The target is the Holliday junction branch migration complex subunit RuvA.

Target sequence: MPCEEPALCEGRRKVIAHLNGLVRRAGPDFVVVDVGGAGYMVSVATYTRQSLPPPGGEVELHIHTHVREDQLSLYGFGSVEELELFEQLIQVDGVGPKVGLNILSAASLEVLKRAIMSEDAAPIRRASGVGPRTAAKVIIELKPRLDAVAALEVVPRAAAVAGDGAVPRAVESALRNLGYSSQEARTGIESVDWKVSPSTQEALATALKALGRK

Starting binder: PEVDIELPGGESFYIYAKSLPRLYRHVEAQLRALEELGPGESARVQRVLRRELRRLRRRMEAAQ

All structures and binding changes here were predicted by computer, not measured at the bench.

The first step swapped L34->Y in the binder's first helix, where the leucine rested against target V67 and L72. Predicted affinity fell steeply, so the starting design remained the reference, the best design so far and the basis for the next swap. The variant could not be placed reliably on the target. A tyrosine ring with its polar hydroxyl was probably too much for this small hydrophobic patch.

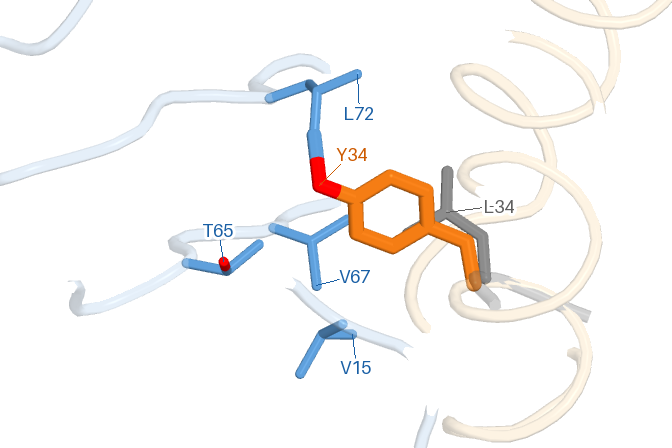
L34->Y, with the old side chain in gray, the new one in orange, and target V15, T65, V67 and L72 in blue. Each close-up shows one of several predicted models, with close polar atoms joined by dashes; a bond that most other predictions lack is treated as absent in the text.

Next came A17->T in the binder's second strand, where the alanine methyl touched target A38. The modelled variant bound far less favorably than the reference and was dropped. No dependable binding mode emerged. Threonine usually suits a strand, so the trouble more likely lay in fitting a branched, polar side chain so close to the target.

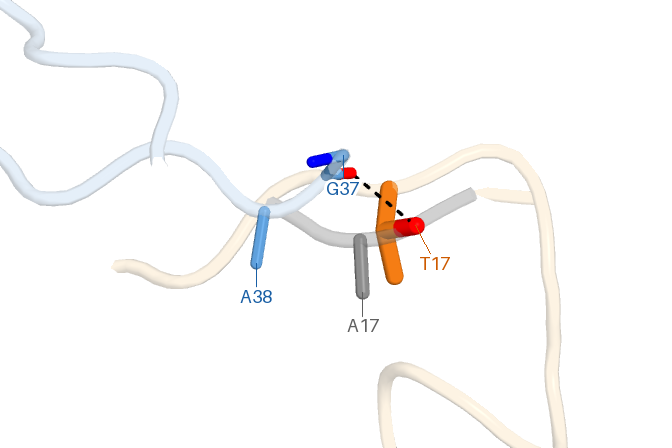
A17->T beside target G37 and A38.

A33->E changed a first-helix alanine that lay against target R13, K14 and V15. The prediction was a loss of binding, and alanine stayed. The neighboring arginine and lysine might have offered a salt bridge, but the complex was too uncertain to show one. Perhaps the helix approached too closely to accommodate a long, charged side chain.

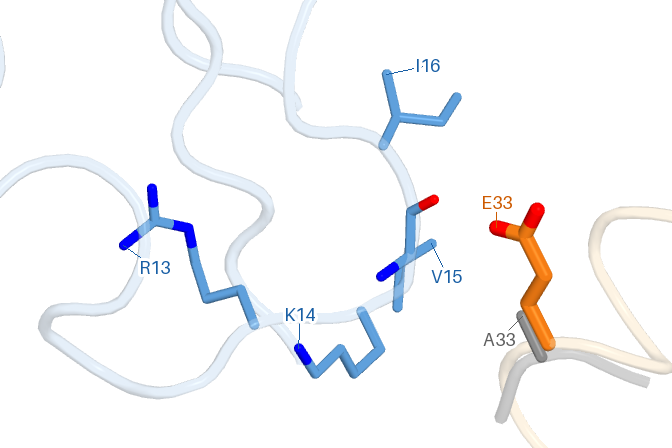
A33->E alongside target R13, K14, V15 and I16.

In the loop between the binder's strands, P8->K replaced a proline that leaned on target D70. Predicted affinity stayed about where it was, and the reference was kept. The lysine also touched D70, though without a salt bridge. Binder E11 gained contact with target Q71, while binder G9 lost its backbone hydrogen bond to D70 and binder F13 left target L74. These shifts may have roughly cancelled.

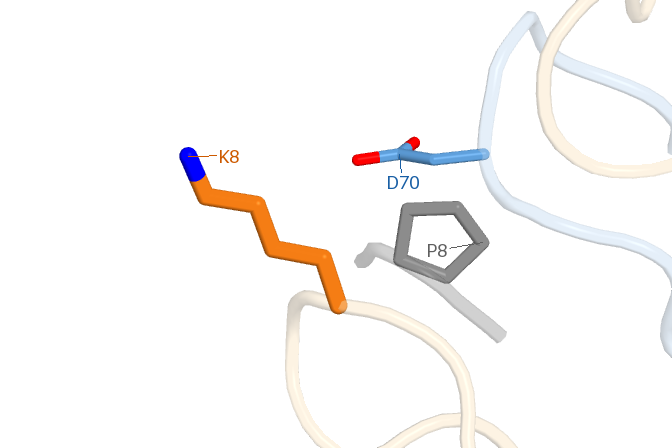
P8->K next to target D70.

Y16->F removed the hydroxyl from a second-strand tyrosine that contacted target R24 and G39 and made a backbone hydrogen bond to G39. In the modelled complex, this variant bound more favorably than the reference and took its place. The phenylalanine kept those interactions and added target V32, D34, G37 and A38. Without the hydroxyl, the ring could apparently settle more fully against the surface. That seems to have outweighed losses elsewhere, including the salt bridge from binder E11 to target K98 and the hydrogen bond from binder R22 to target G36.

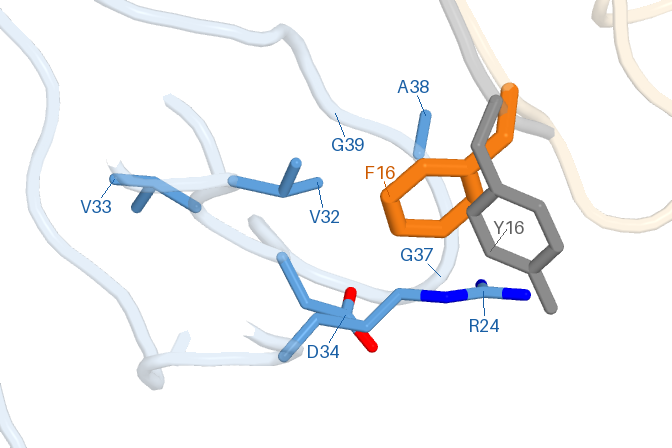
Y16->F among target R24, V32, D34, G37, A38 and G39.

The adjacent binder alanine, now only grazing target G37 and A38, was swapped in A17->L. The computed result was a large loss, and the swap was discarded. The binder's position became uncertain, as it had with threonine. Both results suggest that extra bulk here, polar or not, keeps the strand from pairing with the target backbone.

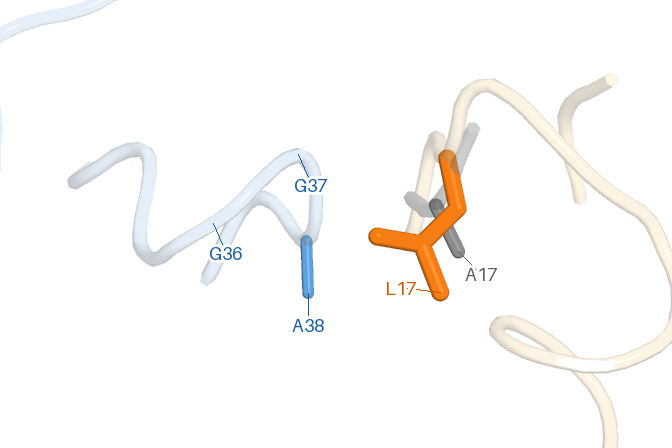
A17->L near target G36, G37 and A38.

V45->H altered the binder's second helix, where the valine nestled against target D70, Q71 and L72 and made a backbone hydrogen bond to target E69. Predicted affinity dropped sharply, leaving the reference unchanged. There was no trustworthy arrangement from which to read new contacts. A larger, more polar imidazole may have crowded the target loop and disturbed that backbone bond.

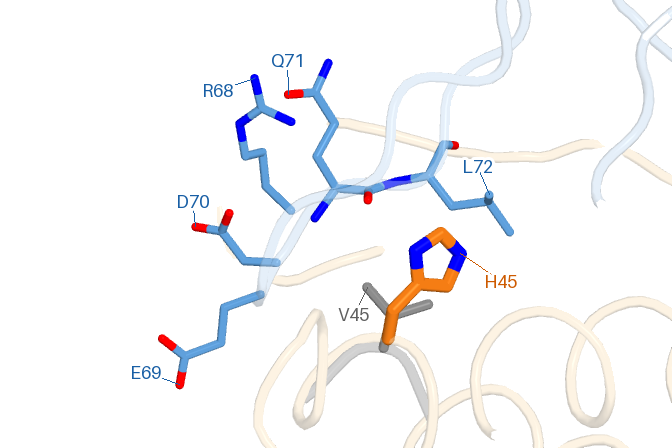
V45->H, with the variant laid onto the earlier design's pose, beside target R68, E69, D70, Q71 and L72.

L34->V shortened the first-helix side chain that reached target V67 and L72. The modelled variant bound much less favorably than the reference, so leucine was retained. The binder found no well-defined placement. Hydrophobicity alone was evidently not enough: valine probably fell short of the patch, and its beta branch is also less comfortable in a helix.

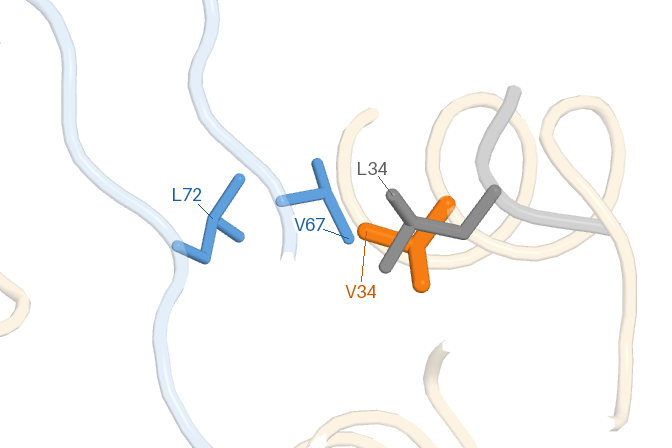
L34->V facing target V67 and L72.

S42->H fell in the loop between the binder's helices, where the serine only brushed target V67, R68 and E69. The prediction was a heavy loss, and the swap was set aside. With the docking unresolved, the contacts gave no explanation. A serine just ahead of a helix often caps it, so this one may have shaped the turn that presents the binder's backbone to E69.

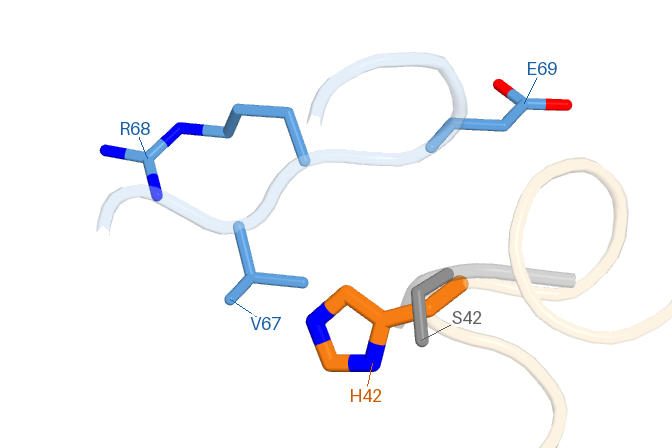
S42->H near target V67, R68 and E69.

V45->L returned to the second-helix valine, with its backbone bond to target E69 and its contacts with target D70, Q71 and L72. Expected affinity fell a long way, and valine stayed. Again the complex could not be modelled with confidence. Since nonpolar leucine fared poorly just as histidine had, size and shape seem a likelier constraint than polarity alone.

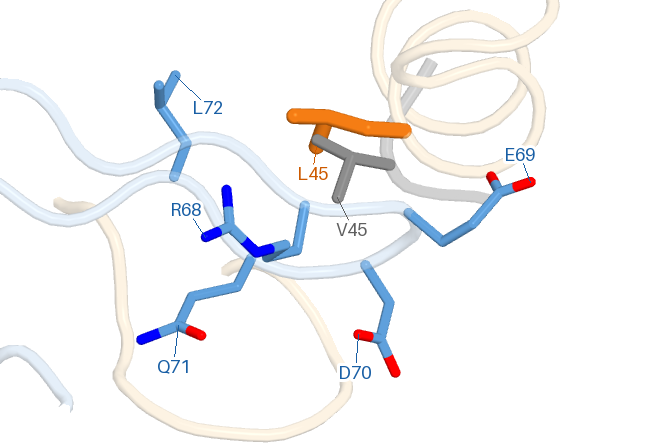
V45->L alongside target R68, E69, D70, Q71 and L72.

K18->D reversed a charge in the loop after the binder's second strand, where the lysine touched target G37 and shared a backbone hydrogen bond with it. In the computed complex, the variant bound far more favorably and became the reference, carrying F16 with it. The aspartate itself kept only the backbone bond. In the helix beyond, however, binder R22 regained its hydrogen bond to the backbone of target G36, and binder H26 came against target L8 and Y40. The benefit was plausibly indirect, since aspartate suits turns and the amino ends of helices and could have seated this helix better.

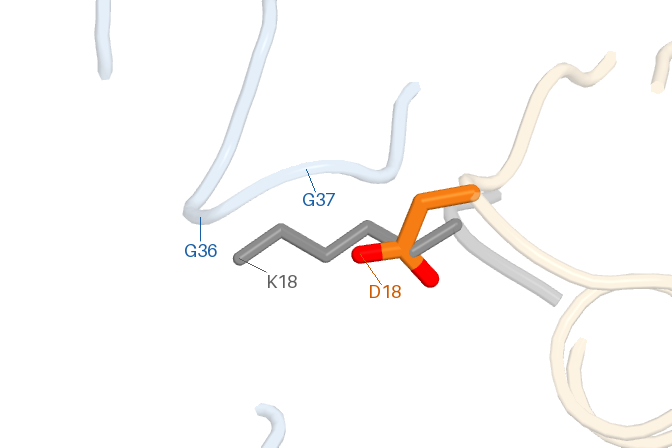
K18->D beside target G36 and G37.

A43->S added a hydroxyl at the start of the binder's second helix, where the alanine scarcely reached target E69. The predicted outcome was a large loss, and the swap was not kept. The serine did hydrogen-bond to E69, and some contacts appeared elsewhere, including binder Q30 with target I16. But binder G9 lost its backbone bond to target D70, and binder F13 and F16 lost touch with target L74 and D34, respectively. The new bond may have come at the price of shifting the strands.

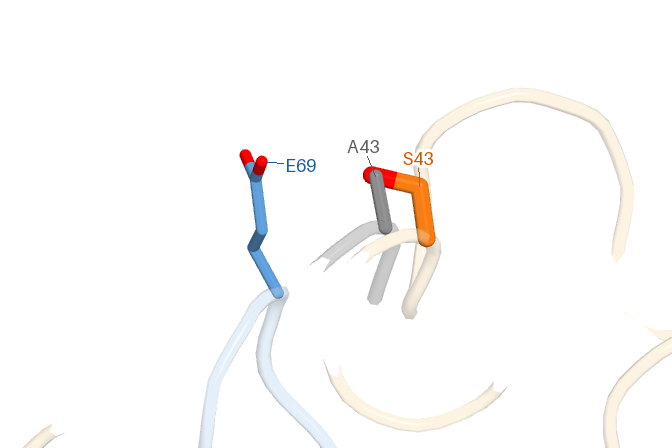
A43->S next to target E69.

L34->A cut the first-helix leucine that covered target V67 and L72 back to a methyl group. Predicted affinity fell drastically, and the reference stood. No reliable binding geometry remained. Alanine is a good helix former, so lost hydrophobic contact is the likelier cause. Taken with tyrosine and valine, it points to a site that needs leucine's particular reach and shape.

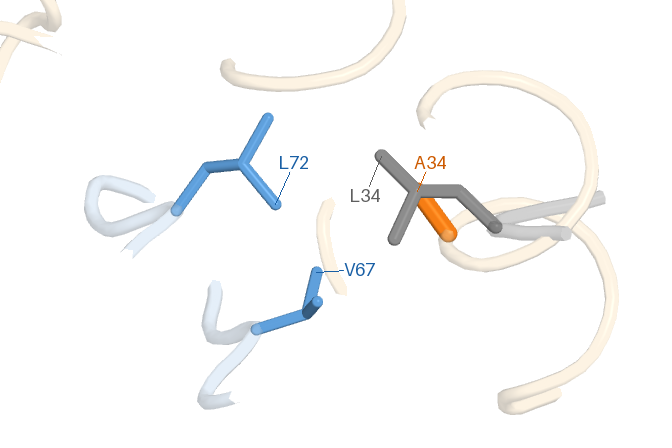
L34->A facing target V67 and L72.

P8->H revisited the binder's loop proline that sat against target D70. The modelled variant bound less favorably than the reference and was dropped. Histidine still touched D70, and binder R44 gained contact with it too, but the backbone bond from binder G9 disappeared. Lysine had cost the same bond without a clear penalty, so that loss alone does not explain the result.

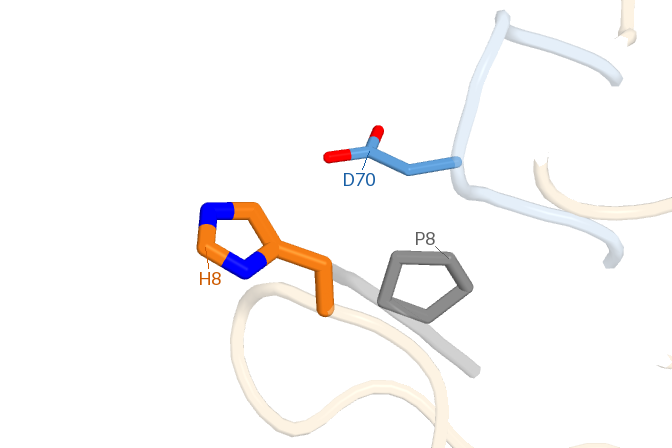
P8->H next to target D70.

F16->W enlarged the second-strand ring that lay across target R24, V32, D34, G37, A38 and G39. The prediction was a gain in binding, and this variant, still carrying D18, became the reference. Tryptophan held on to R24, D34, G37, A38 and the backbone bond to G39, though it no longer packed against V32 or G39. Binder R22, Q30 and R44 gained contact with target G37, Y40 and D70, respectively, while binder A29 left target L8. The broad indole may have matched this surface better and helped seat the rest of the binder.

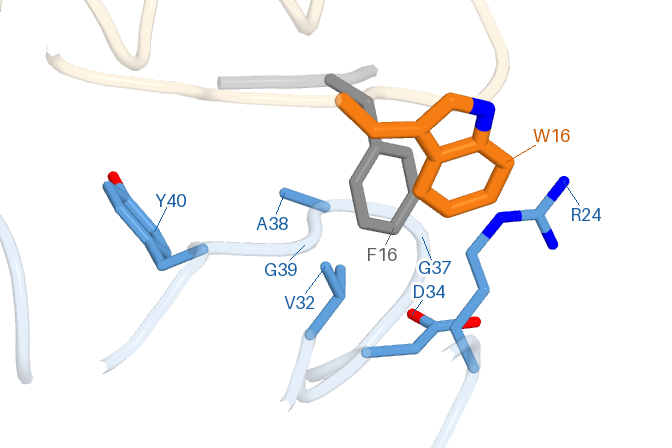
F16->W among target R24, V32, D34, G37, A38, G39 and Y40.

G40->R put a positive charge in the loop between the binder's helices, where the glycine made only glancing contact with target E69. Computed affinity was essentially unchanged, and the reference kept its glycine. The arginine formed no lasting contact with the target. It presumably pointed into solvent instead of pairing with the glutamate.

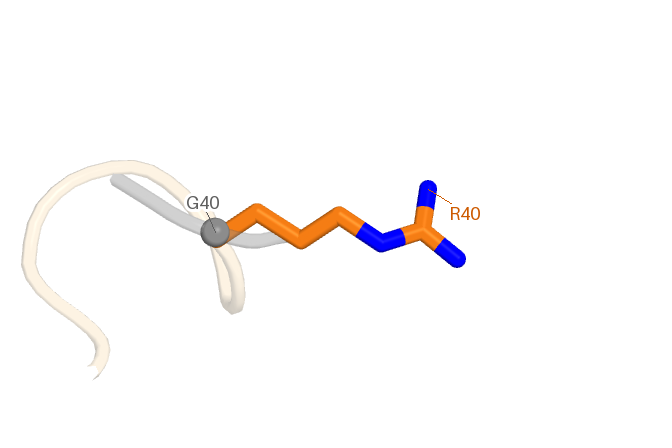
G40->R, with no target residue close enough to be drawn.

A33->L enlarged the first-helix alanine, which by now touched target K14 and V15. In the modelled complex, the variant bound less favorably than the reference and was set aside. Leucine kept K14 but lost V15. As glutamate had also done worse here, the simplest reading is that a small side chain lets the helix lie close to this target loop.

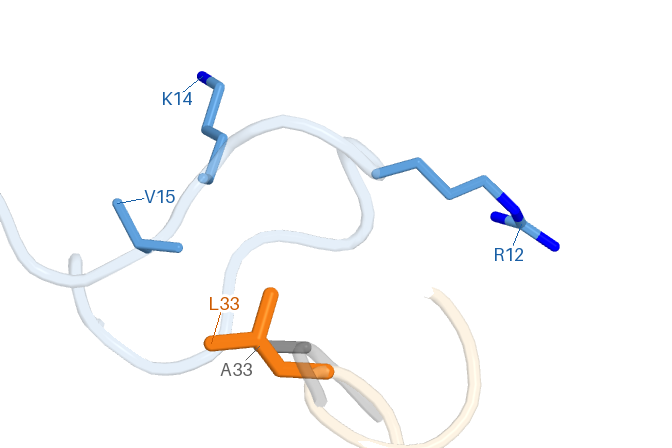
A33->L alongside target R12, K14 and V15.

G9->H added a side chain in the turn between the binder's strands, where the glycine made a backbone hydrogen bond to target D70. The prediction was a loss, and glycine was retained. Histidine lacked that bond and hardly met D70. Although binder E11 gained target Q71, binder L7 came away from target L72, and binder F13 from target Y40 and L74. The turn probably relied on backbone angles that glycine adopts most easily, so changing it disturbed both flanking strands.

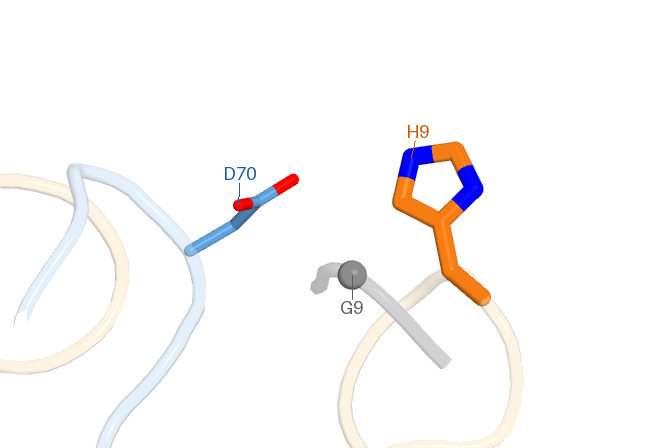
G9->H beside target D70, with the old binder laid onto the new pose.

The best design overall carried Y16->W, reached by way of phenylalanine, together with K18->D. It was predicted to bind far better than the start, and its interface was modelled with confidence.

Final binder: PEVDIELPGGESFYIWADSLPRLYRHVEAQLRALEELGPGESARVQRVLRRELRRLRRRMEAAQ

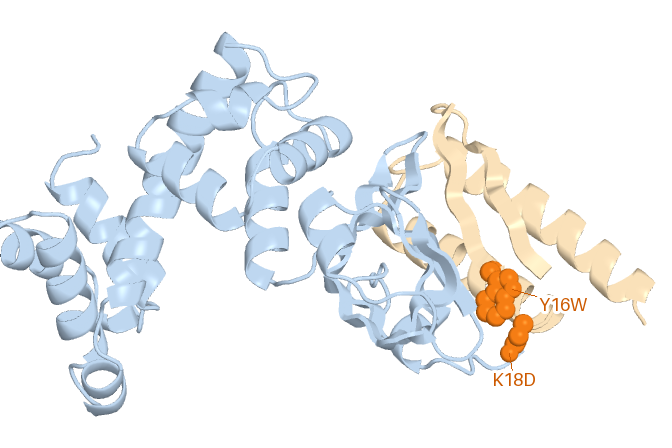
The whole final complex, with the target in pale blue, the binder in pale orange, and the side chains changed by Y16->W and K18->D as orange spheres.

The predictions favor a binder that meets RuvA backbone to backbone in two places. Binder Y14, W16 and D18 pair with target M41, G39 and G37, while binder G9, E41, R44 and V45 hold the target loop at E69 and D70. Between these, binder L7, F13, L34 and L37 cover a hydrophobic surface formed by target Y40, V67, L72 and L74, and binder H26 and Q30 hydrogen-bond to Y40, though of these six only L34 was varied.

Among the binder side chains tried, the predictions prefer a broad aromatic at 16, with tryptophan ahead of phenylalanine and then tyrosine, and aspartate over lysine at 18. They strongly favor leucine at 34 and valine at 45, where even conservative swaps were costly. They also favor keeping the small residues: glycine at 9, alanine at 17, 33 and 43, and serine at 42. Lysine at 8 and arginine at 40 were tolerated without benefit, whereas histidine at 8 was disfavored. The things to avoid are added bulk where the two backbones run close, and a new polar contact that comes at the expense of existing backbone bonds and hydrophobic packing.